Editing a nanobody against a DUF3791 domain-containing protein

The starting design was a nanobody (VHH) modelled against a mostly helical surface of a DUF3791 domain-containing protein from Bacillota. Structures and outcomes alike came from computation, and nothing was measured by experiment.

Target sequence: MSEKEEILFMQTRLIRLAAEEWKLSMDKVLSLFKQAKVLDYIEKAYGIFHCEGDEAVLQDVEEYIDSKGLKIHA

Starting nanobody: QVQLVETGGGLVQPGGSLRLSCAASGFTFSKFLMGWARQVPGKGLEWVSYISSGGRRRYQDSVKGRFTISRDNAKSTVYLQMNSLKPEDTAVYYCATPTYDEYDGDPSISWGQGTQVTVSS

Structure prediction before any mutation:
């Protein structure tokens, strides 16, 4: 599997996991990820995260979103 | 602008210890993940360790139990304590952080200049 495909599968899994863990609709998760540029963050940081489980990566994404001053729960 | 400056490298005997420091400026240090990577001679760049803004620590398998990453948010500094050093640890060690551009919010990876660690008898 190519690195691009691995990143895409990770991005897709994180969207689903975020909706489940944060109890948000898929539309709200996609809006938040777009606003914070989460998918681009994952792609650029793949070398750092590539051996982690999805829940650990989601925690790092949460911290990243918080660093931008965005709130996951209004 | 983001600046990362590594110090603490040097020549050490196998089994010895070194502590690397990375002084950071140009961003709100406490909000961002900080990491270490190394360039081994004749090989590619490989990650070593990172510490999240919340303090979660991760290590490459080859350094687990020997290396400890830590951060001091008051000093805007990340550390790598390297114990039980082996010749295989010889590399240029780089500090890195995934941050974002203040203007457009685009994520990027910022790197330091690197510090040489040489483990040789």
């Amino acid at each position: 599997m190519s690195e691009k495909e691995e990143i895409l599968f990770m991005q897709t899994r994180l969207i689903r996991l975020a909706a489940e863990e944060w109890k948000l609709s898929m539309d709200k998760v996609l809006s938040l990820f777009k606003q914070a540029k989460v998918l681009d963050y994952i792609e650029k940081a793949y070398g750092i995260f590539h051996c982690e489980g999805d829940e650990a990566v989601l925690q790092d994404v949460e911290e990243y979103i918080d660093s931008k001053g965005l709130k996951i729960h209004a | 602008q983001v600046q990362l400056v590594e110090t603490g490298g040097g020549l050490v005997q196998p089994g010895g210890s070194l502590r690397l420091s990375c002084a950071a400026s140009g961003f709100t240090f406490s909000k961002f993940l900080m990491g270490w990577a190394r360039q081994v001679p004749g090989k590619g760049l490989e990650w070593v360790s990172y510490i999240s803004s919340g303090g979660r620590r991760r290590y490459q398998d080859s350094v687990k139990g020997r290396f400890t990453i830590s951060r001091d948010n008051a000093k805007s500094t990340v550390y790598l304590q390297m114990n039980s050093l082996k010749p295989e640890d010889t590399a240029v060690y780089y500090c890195a952080t995934p941050t974002y551009d203040e203007y457009d919010g685009d994520p990027s990876i910022s790197w330091g200049q690197g510090t040489q660690v040489t483990v040789s008898s």

Residues are numbered sequentially along each chain, without an antibody numbering scheme. In the binder's CDR1, K31 and F32 rested against target S67, and L33 against target F49. CDR2 faced an acidic stretch of the target: binder Y50 hydrogen-bonded to D60, S52 and S53 did so to E63, and R56 reached Q59 and formed a salt bridge with D60. In CDR3, binder P98 touched target Y41, Y100 lay along S67 and K68, and the run from D104 to I109 met K37, D40, Y41, K44 and K68.

The first mutant changed P to V at position 98, in CDR3, and was predicted to come out far ahead of the starting design. Proline had touched only target Y41, whereas valine also reached K44 and A45. Elsewhere, binder K31 gained a hydrogen bond to the backbone of target S67. A branched hydrophobic side chain probably filled this patch more fully, and removing the proline ring may have let the loop settle. This mutant became the current lead.

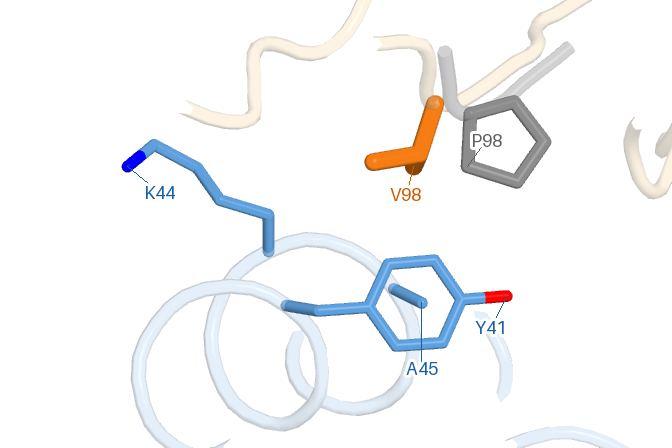
P to V at position 98 beside target Y41, K44 and A45, with the old side chain gray, the new one orange and target residues blue, as in all close-ups. Each close-up shows one of several predicted models, with close polar atoms joined by dashes; some don't hold up in repeat predictions, and the text doesn't count them.

Next came R to S at position 58, in CDR2, with Y to E at position 100, in CDR3. The prediction was a far worse binder. S58 traded arginine's contact with target C51 for a hydrogen bond to E52. E100 made a salt bridge with target K68 but gave up tyrosine's contacts with Y64 and S67, and binder L33 and W47 left target F49. One charge pair may be poor payment for a broad aromatic contact, though the two edits could not be separated here. Neither was kept.

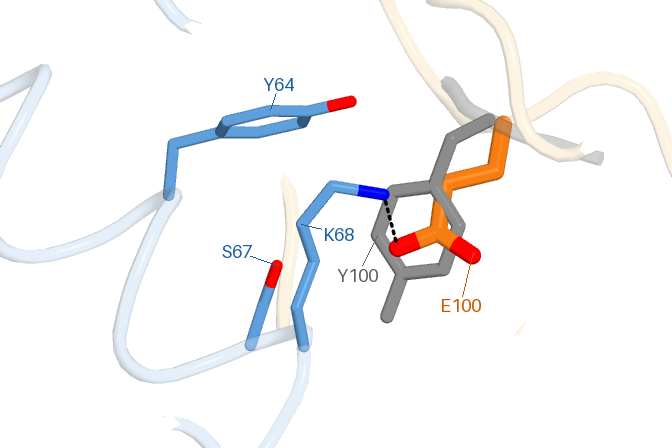
Y to E at position 100, with target Y64, S67 and K68.

With F to L at position 32, in CDR1, the complex was expected to form less readily. Both side chains only grazed target S67, so the direct contact explained little. However, binder K31 lost its hydrogen bond to S67 and binder Y100 lost touch with target Y64, suggesting that the ring helped position its neighbours. F32 stayed.

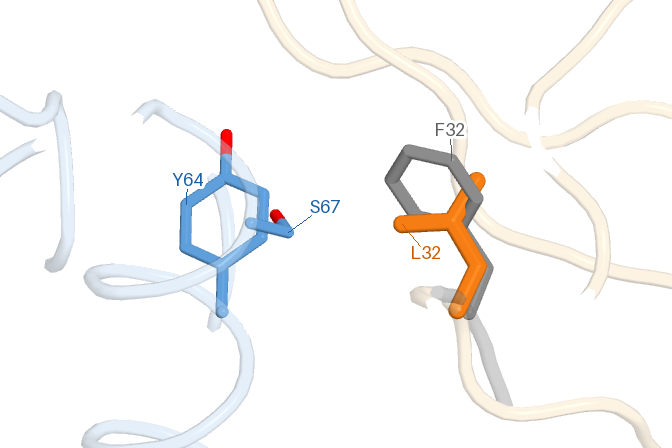
F to L at position 32, with target Y64 and S67.

For G to S at position 105, in CDR3, modelled binding fell. The backbone hydrogen bond to target K68 survived, but binder D104 lost its own to target K37. Binder Y100 also shifted, gaining hydrogen bonds to S67 and K68 while losing its close fit against S67. Glycine allows backbone shapes that other residues find costly, and this turn may have depended on one. The edit was dropped.

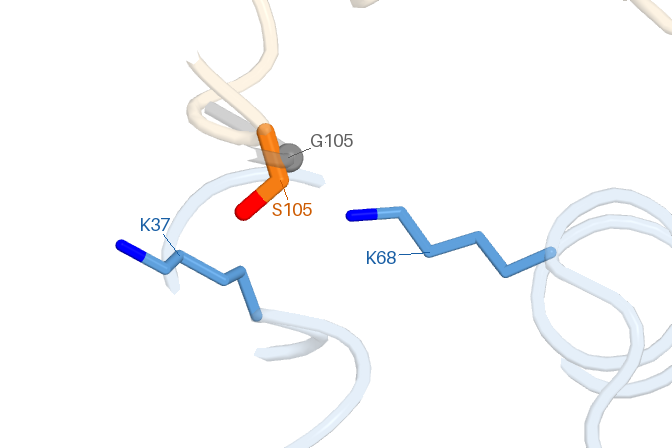
G to S at position 105, with target K37 and K68.

With G to P at position 35, in CDR1, and Y to R at position 100 in place, the target was predicted to be engaged far worse than by the current lead. The complex could not be modelled reliably, so there were no new contacts to read. G35 had only skimmed target F49, while Y100 had covered Y64, S67 and K68. Proline might have distorted the strand, or arginine might have been repelled by K68. Both edits were discarded.

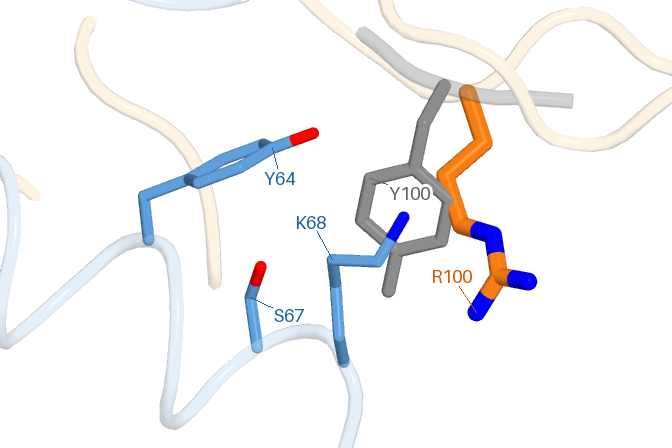
Y to R at position 100, with target Y64, S67 and K68.

If tested, Y to K at position 50, in CDR2, was expected to come out ahead of the current lead. Tyrosine had leaned on target F49 and C51 and hydrogen-bonded to D60. Lysine kept the F49 contact and formed salt bridges with both E52 and D60, while binder L33 also came against D60. A positive charge on a flexible side chain seems well suited to the space between these acids. This mutant took over as the current lead.

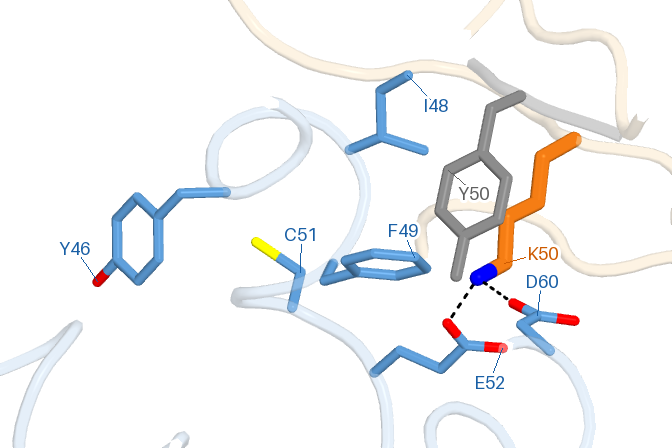
Y to K at position 50, with target residues including F49, C51, E52 and D60.

A CDR3 mutant paired G to E at position 105 with P to D at position 107, and the computed verdict was a much weaker binder. E105 lost the backbone hydrogen bond to target K68 and hardly reached K37. Proline had nestled against target K37, D40 and Y41. Aspartate instead hydrogen-bonded to K44 and Y64 and paired with K68, but it put a negative charge near D40. That repulsion or a reshaped turn could have outweighed the new bonds. The current lead was unchanged.

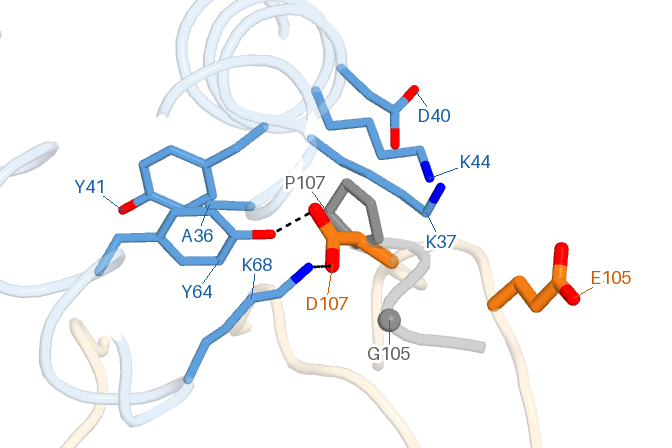
P to D at position 107 and G to E at position 105, with target residues including K37, D40, Y41, K44, Y64 and K68.

After Y to L at position 100 and D to Y at position 106, both in CDR3, the complex was predicted to form far less readily. Leucine still touched target Y64 and K68 but lost S67, including the hydrogen bond to its backbone. Y106 lay against target K37 and D40 without aspartate's salt bridge to K37, and binder D104 lost its bond to K37 too. Each edit removed a polar anchor, so either could have been responsible. Neither went forward.

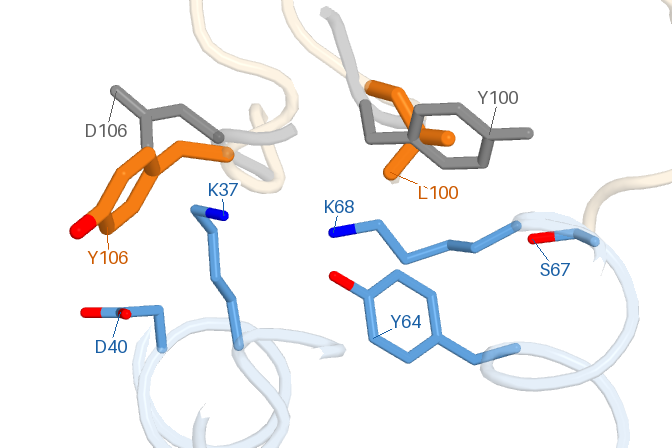
Y to L at position 100 and D to Y at position 106, with target K37, D40, Y64, S67 and K68.

For D to T at position 104, in CDR3, binding was expected to hold about steady. Both residues hydrogen-bonded to target K37 through their own backbone, which probably explains why the side chain mattered little. The current lead kept D104.

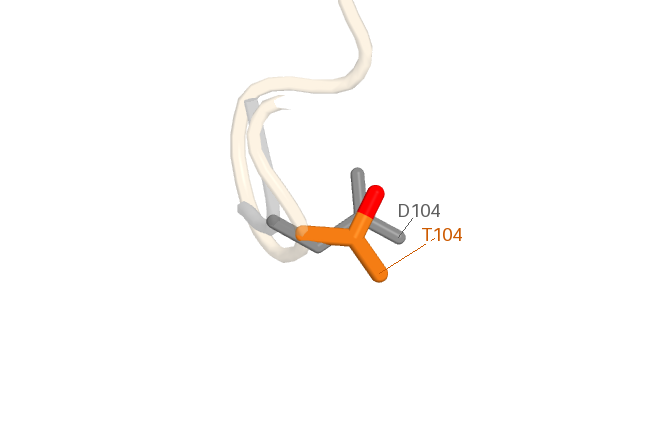
D to T at position 104, with no target residue close enough to be drawn.

With K to I at position 31, in CDR1, the modelled hold on the target was weaker than the current lead's. Isoleucine still touched target S67 but had no side-chain donor to replace lysine's hydrogen bond to that residue's backbone. Binder V98 also slipped off target A45. This polar edge of the site apparently suited lysine better, and K31 was retained.

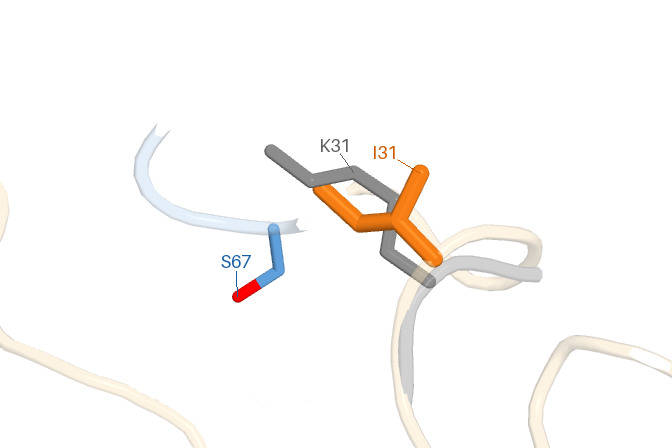
K to I at position 31, with target S67.

S to A at position 53, in CDR2, was predicted to finish about level with the current lead. Serine had hydrogen-bonded to target E63 through both backbone and side chain. Alanine kept the backbone bond and rested against E63, so the hydroxyl seemed dispensable, perhaps because water competes for such bonds. The edit was not adopted at this point.

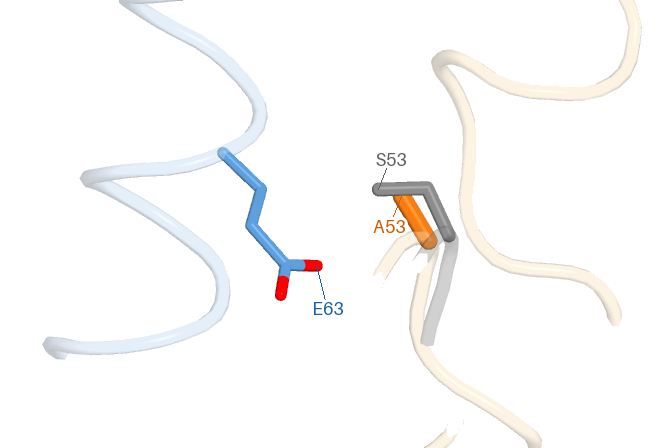
S to A at position 53, with target E63.

R to S at position 58 was then tried alone, and the prediction was a better binder. In the current lead, arginine formed a salt bridge with target E52. Serine replaced it with a hydrogen bond, and binder K50 lost contact with target F49. Those changes do not obviously explain a gain, but with K50 already pairing with E52, another long positive side chain may have crowded the spot. The result also cast suspicion on E100 in the earlier pair, although that mutant lacked K50. S58 joined the current lead.

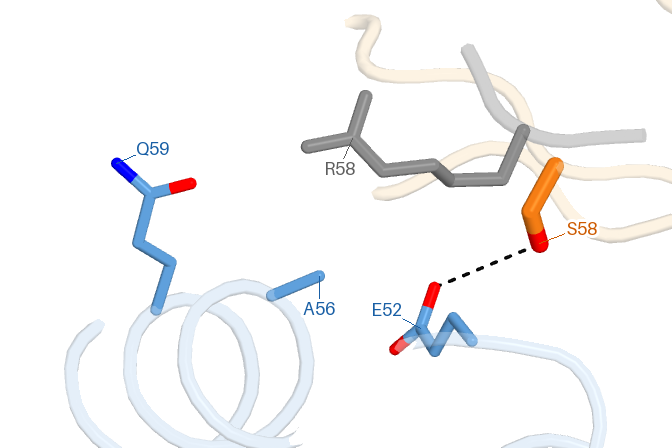
R to S at position 58, with target E52, A56 and Q59.

Following Y to D at position 103, in CDR3, the complex was expected to form about as readily as before. Neither residue made lasting contact with the target, which likely explains why such a large change in chemistry passed unnoticed. Y103 remained.

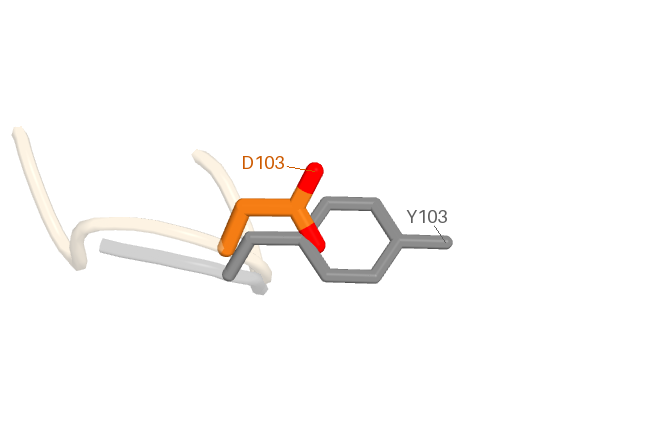
Y to D at position 103, with no target residue close enough to be drawn.

For S to A at position 53 combined with D to T at position 104, predicted binding rose. A53 again sat against target E63 and kept its backbone hydrogen bond, and T104 kept the backbone bond to target K37. Each edit had been neutral alone, before S58 was introduced. Small benefits may have added up, but the contacts offered no clear explanation and neither edit could take the credit. Both were carried into the current lead.

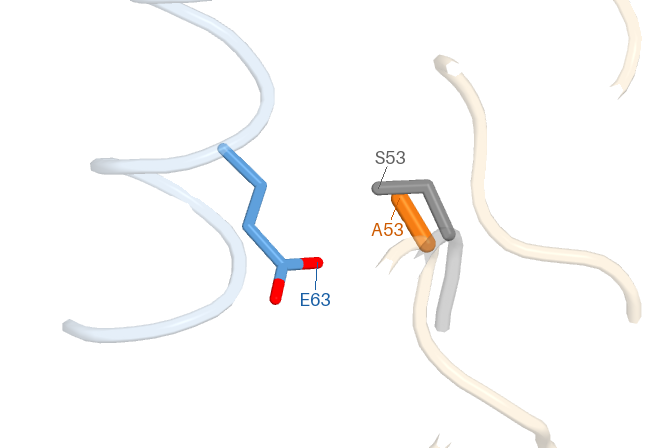
S to A at position 53, with target E63.

With F to D at position 32 and V to I at position 98, the target was engaged less well in the prediction. Isoleucine touched the same target residues as valine, Y41 and A45, while aspartate only brushed S67. Binder L33, K50 and Y100 lost close contacts with target D60, E52 and S67, respectively. Losing the ring was a plausible cause, given the leucine result, but I98 was never tested alone. Both edits were set aside.

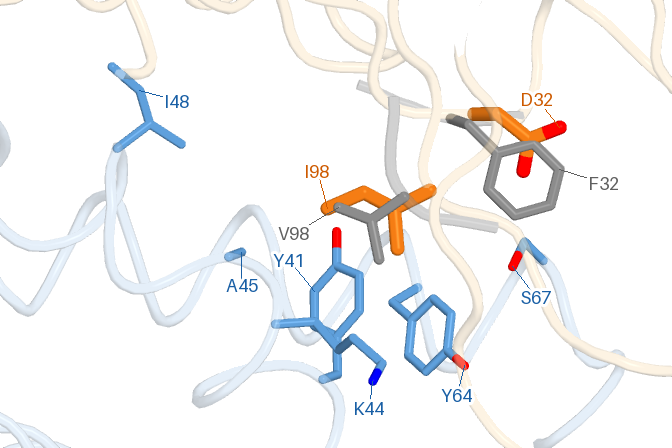
V to I at position 98 and F to D at position 32, with target residues including Y41, A45, Y64 and S67.

P to Q at position 107 was expected to fall far behind the current lead. Proline had fitted against target D40, Y41 and K44. Glutamine instead hydrogen-bonded to K37, D40, Y64 and K68, but the loop's bonding rearranged: binder T104 lost its backbone bond to K37, and G105 switched from K68 to K37. The new polar contacts apparently could not replace a rigid, snugly fitting ring. P107 stayed.

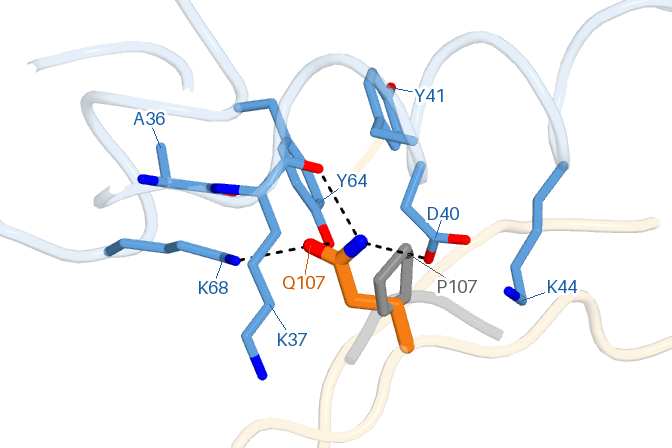
P to Q at position 107, with target residues including K37, D40, Y41, K44, Y64 and K68.

Another mutant combined Y to E at position 100 with P to G at position 107, and was modelled as a far poorer binder. E100 touched only target K68, this time without a salt bridge. G107 made backbone hydrogen bonds to target D40 and K44 but had no side chain to cover Y41. Both losses of surface contact may have contributed, along with a floppier loop. The pair was not kept.

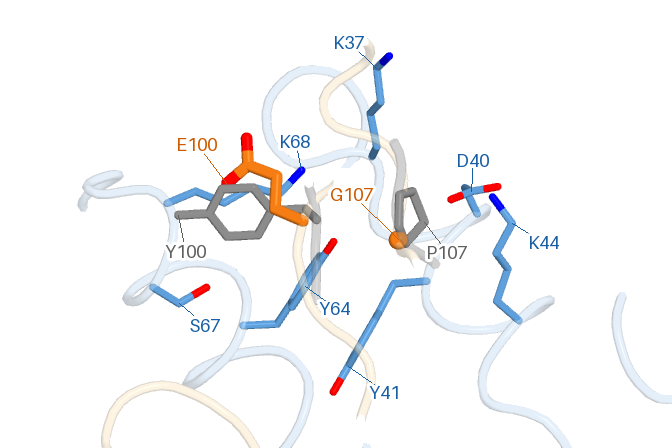
P to G at position 107 and Y to E at position 100, with target residues including D40, Y41, K44, Y64, S67 and K68.

With F to H at position 32, the complex was predicted to form less readily. Histidine made only a glancing contact with target S67, and binder L33, K50 and V98 lost close contacts with target D60, E52 and A45, respectively. A smaller, more polar ring seemed unable to give the same support, so F32 was retained.

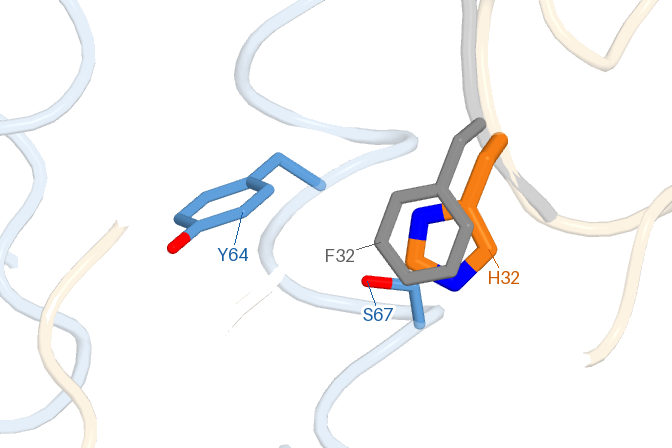
F to H at position 32, with target Y64 and S67.

For F to I at position 32, computed binding fell. The contact with target S67 became marginal and no other contact changed, leaving little to explain the result. As with leucine, hydrophobicity without the ring appeared insufficient, and the edit was dropped.

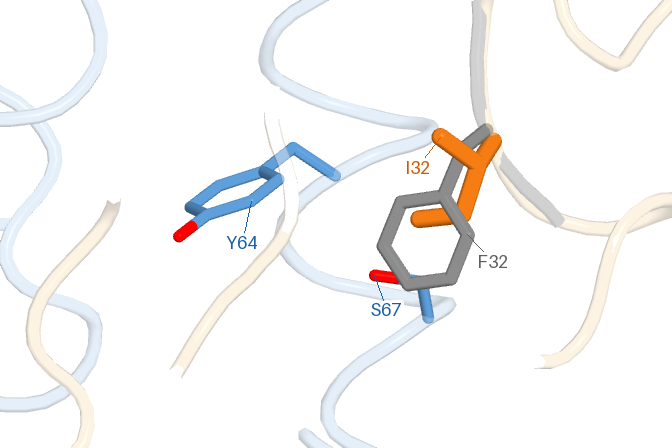
F to I at position 32, with target Y64 and S67.

The best design overall was therefore the lead carrying P to V at position 98, Y to K at position 50, R to S at position 58, S to A at position 53 and D to T at position 104. It was predicted to bind far better than the start, with a confidently modelled interface.

Final nanobody: QVQLVETGGGLVQPGGSLRLSCAASGFTFSKFLMGWARQVPGKGLEWVSKISAGGRRSYQDSVKGRFTISRDNAKSTVYLQMNSLKPEDTAVYYCATVTYDEYTGDPSISWGQGTQVTVSS

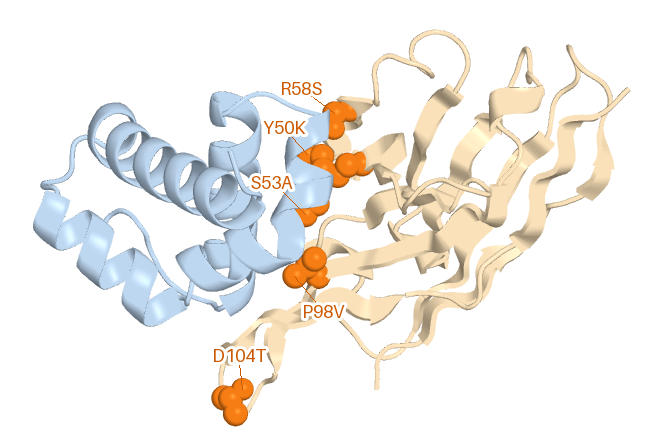
The whole final complex, with the target pale blue, the binder pale orange and the side chains that differ from the start as orange spheres.

For this target, the predictions favored a branched hydrophobic residue at binder position 98, against target Y41 and A45, and lysine at position 50, between target E52 and D60. Alongside that lysine they preferred a small polar residue at position 58, with binder R56 pairing with target D60 and E63. Binder positions 53 and 104 bonded through their backbones and accepted alanine and threonine, while position 103 appeared to matter little.

The predictions also favored keeping F32 and K31 near target S67, G105 in the CDR3 turn, and P107 against target D40, Y41 and K44. Y100 across target Y64, S67 and K68, and D106 beside target K37, looked worth preserving too, though they were only changed in paired edits. The main things to avoid were smaller side chains at position 32 and trading the close fit of P107 or Y100 for new hydrogen bonds or charges.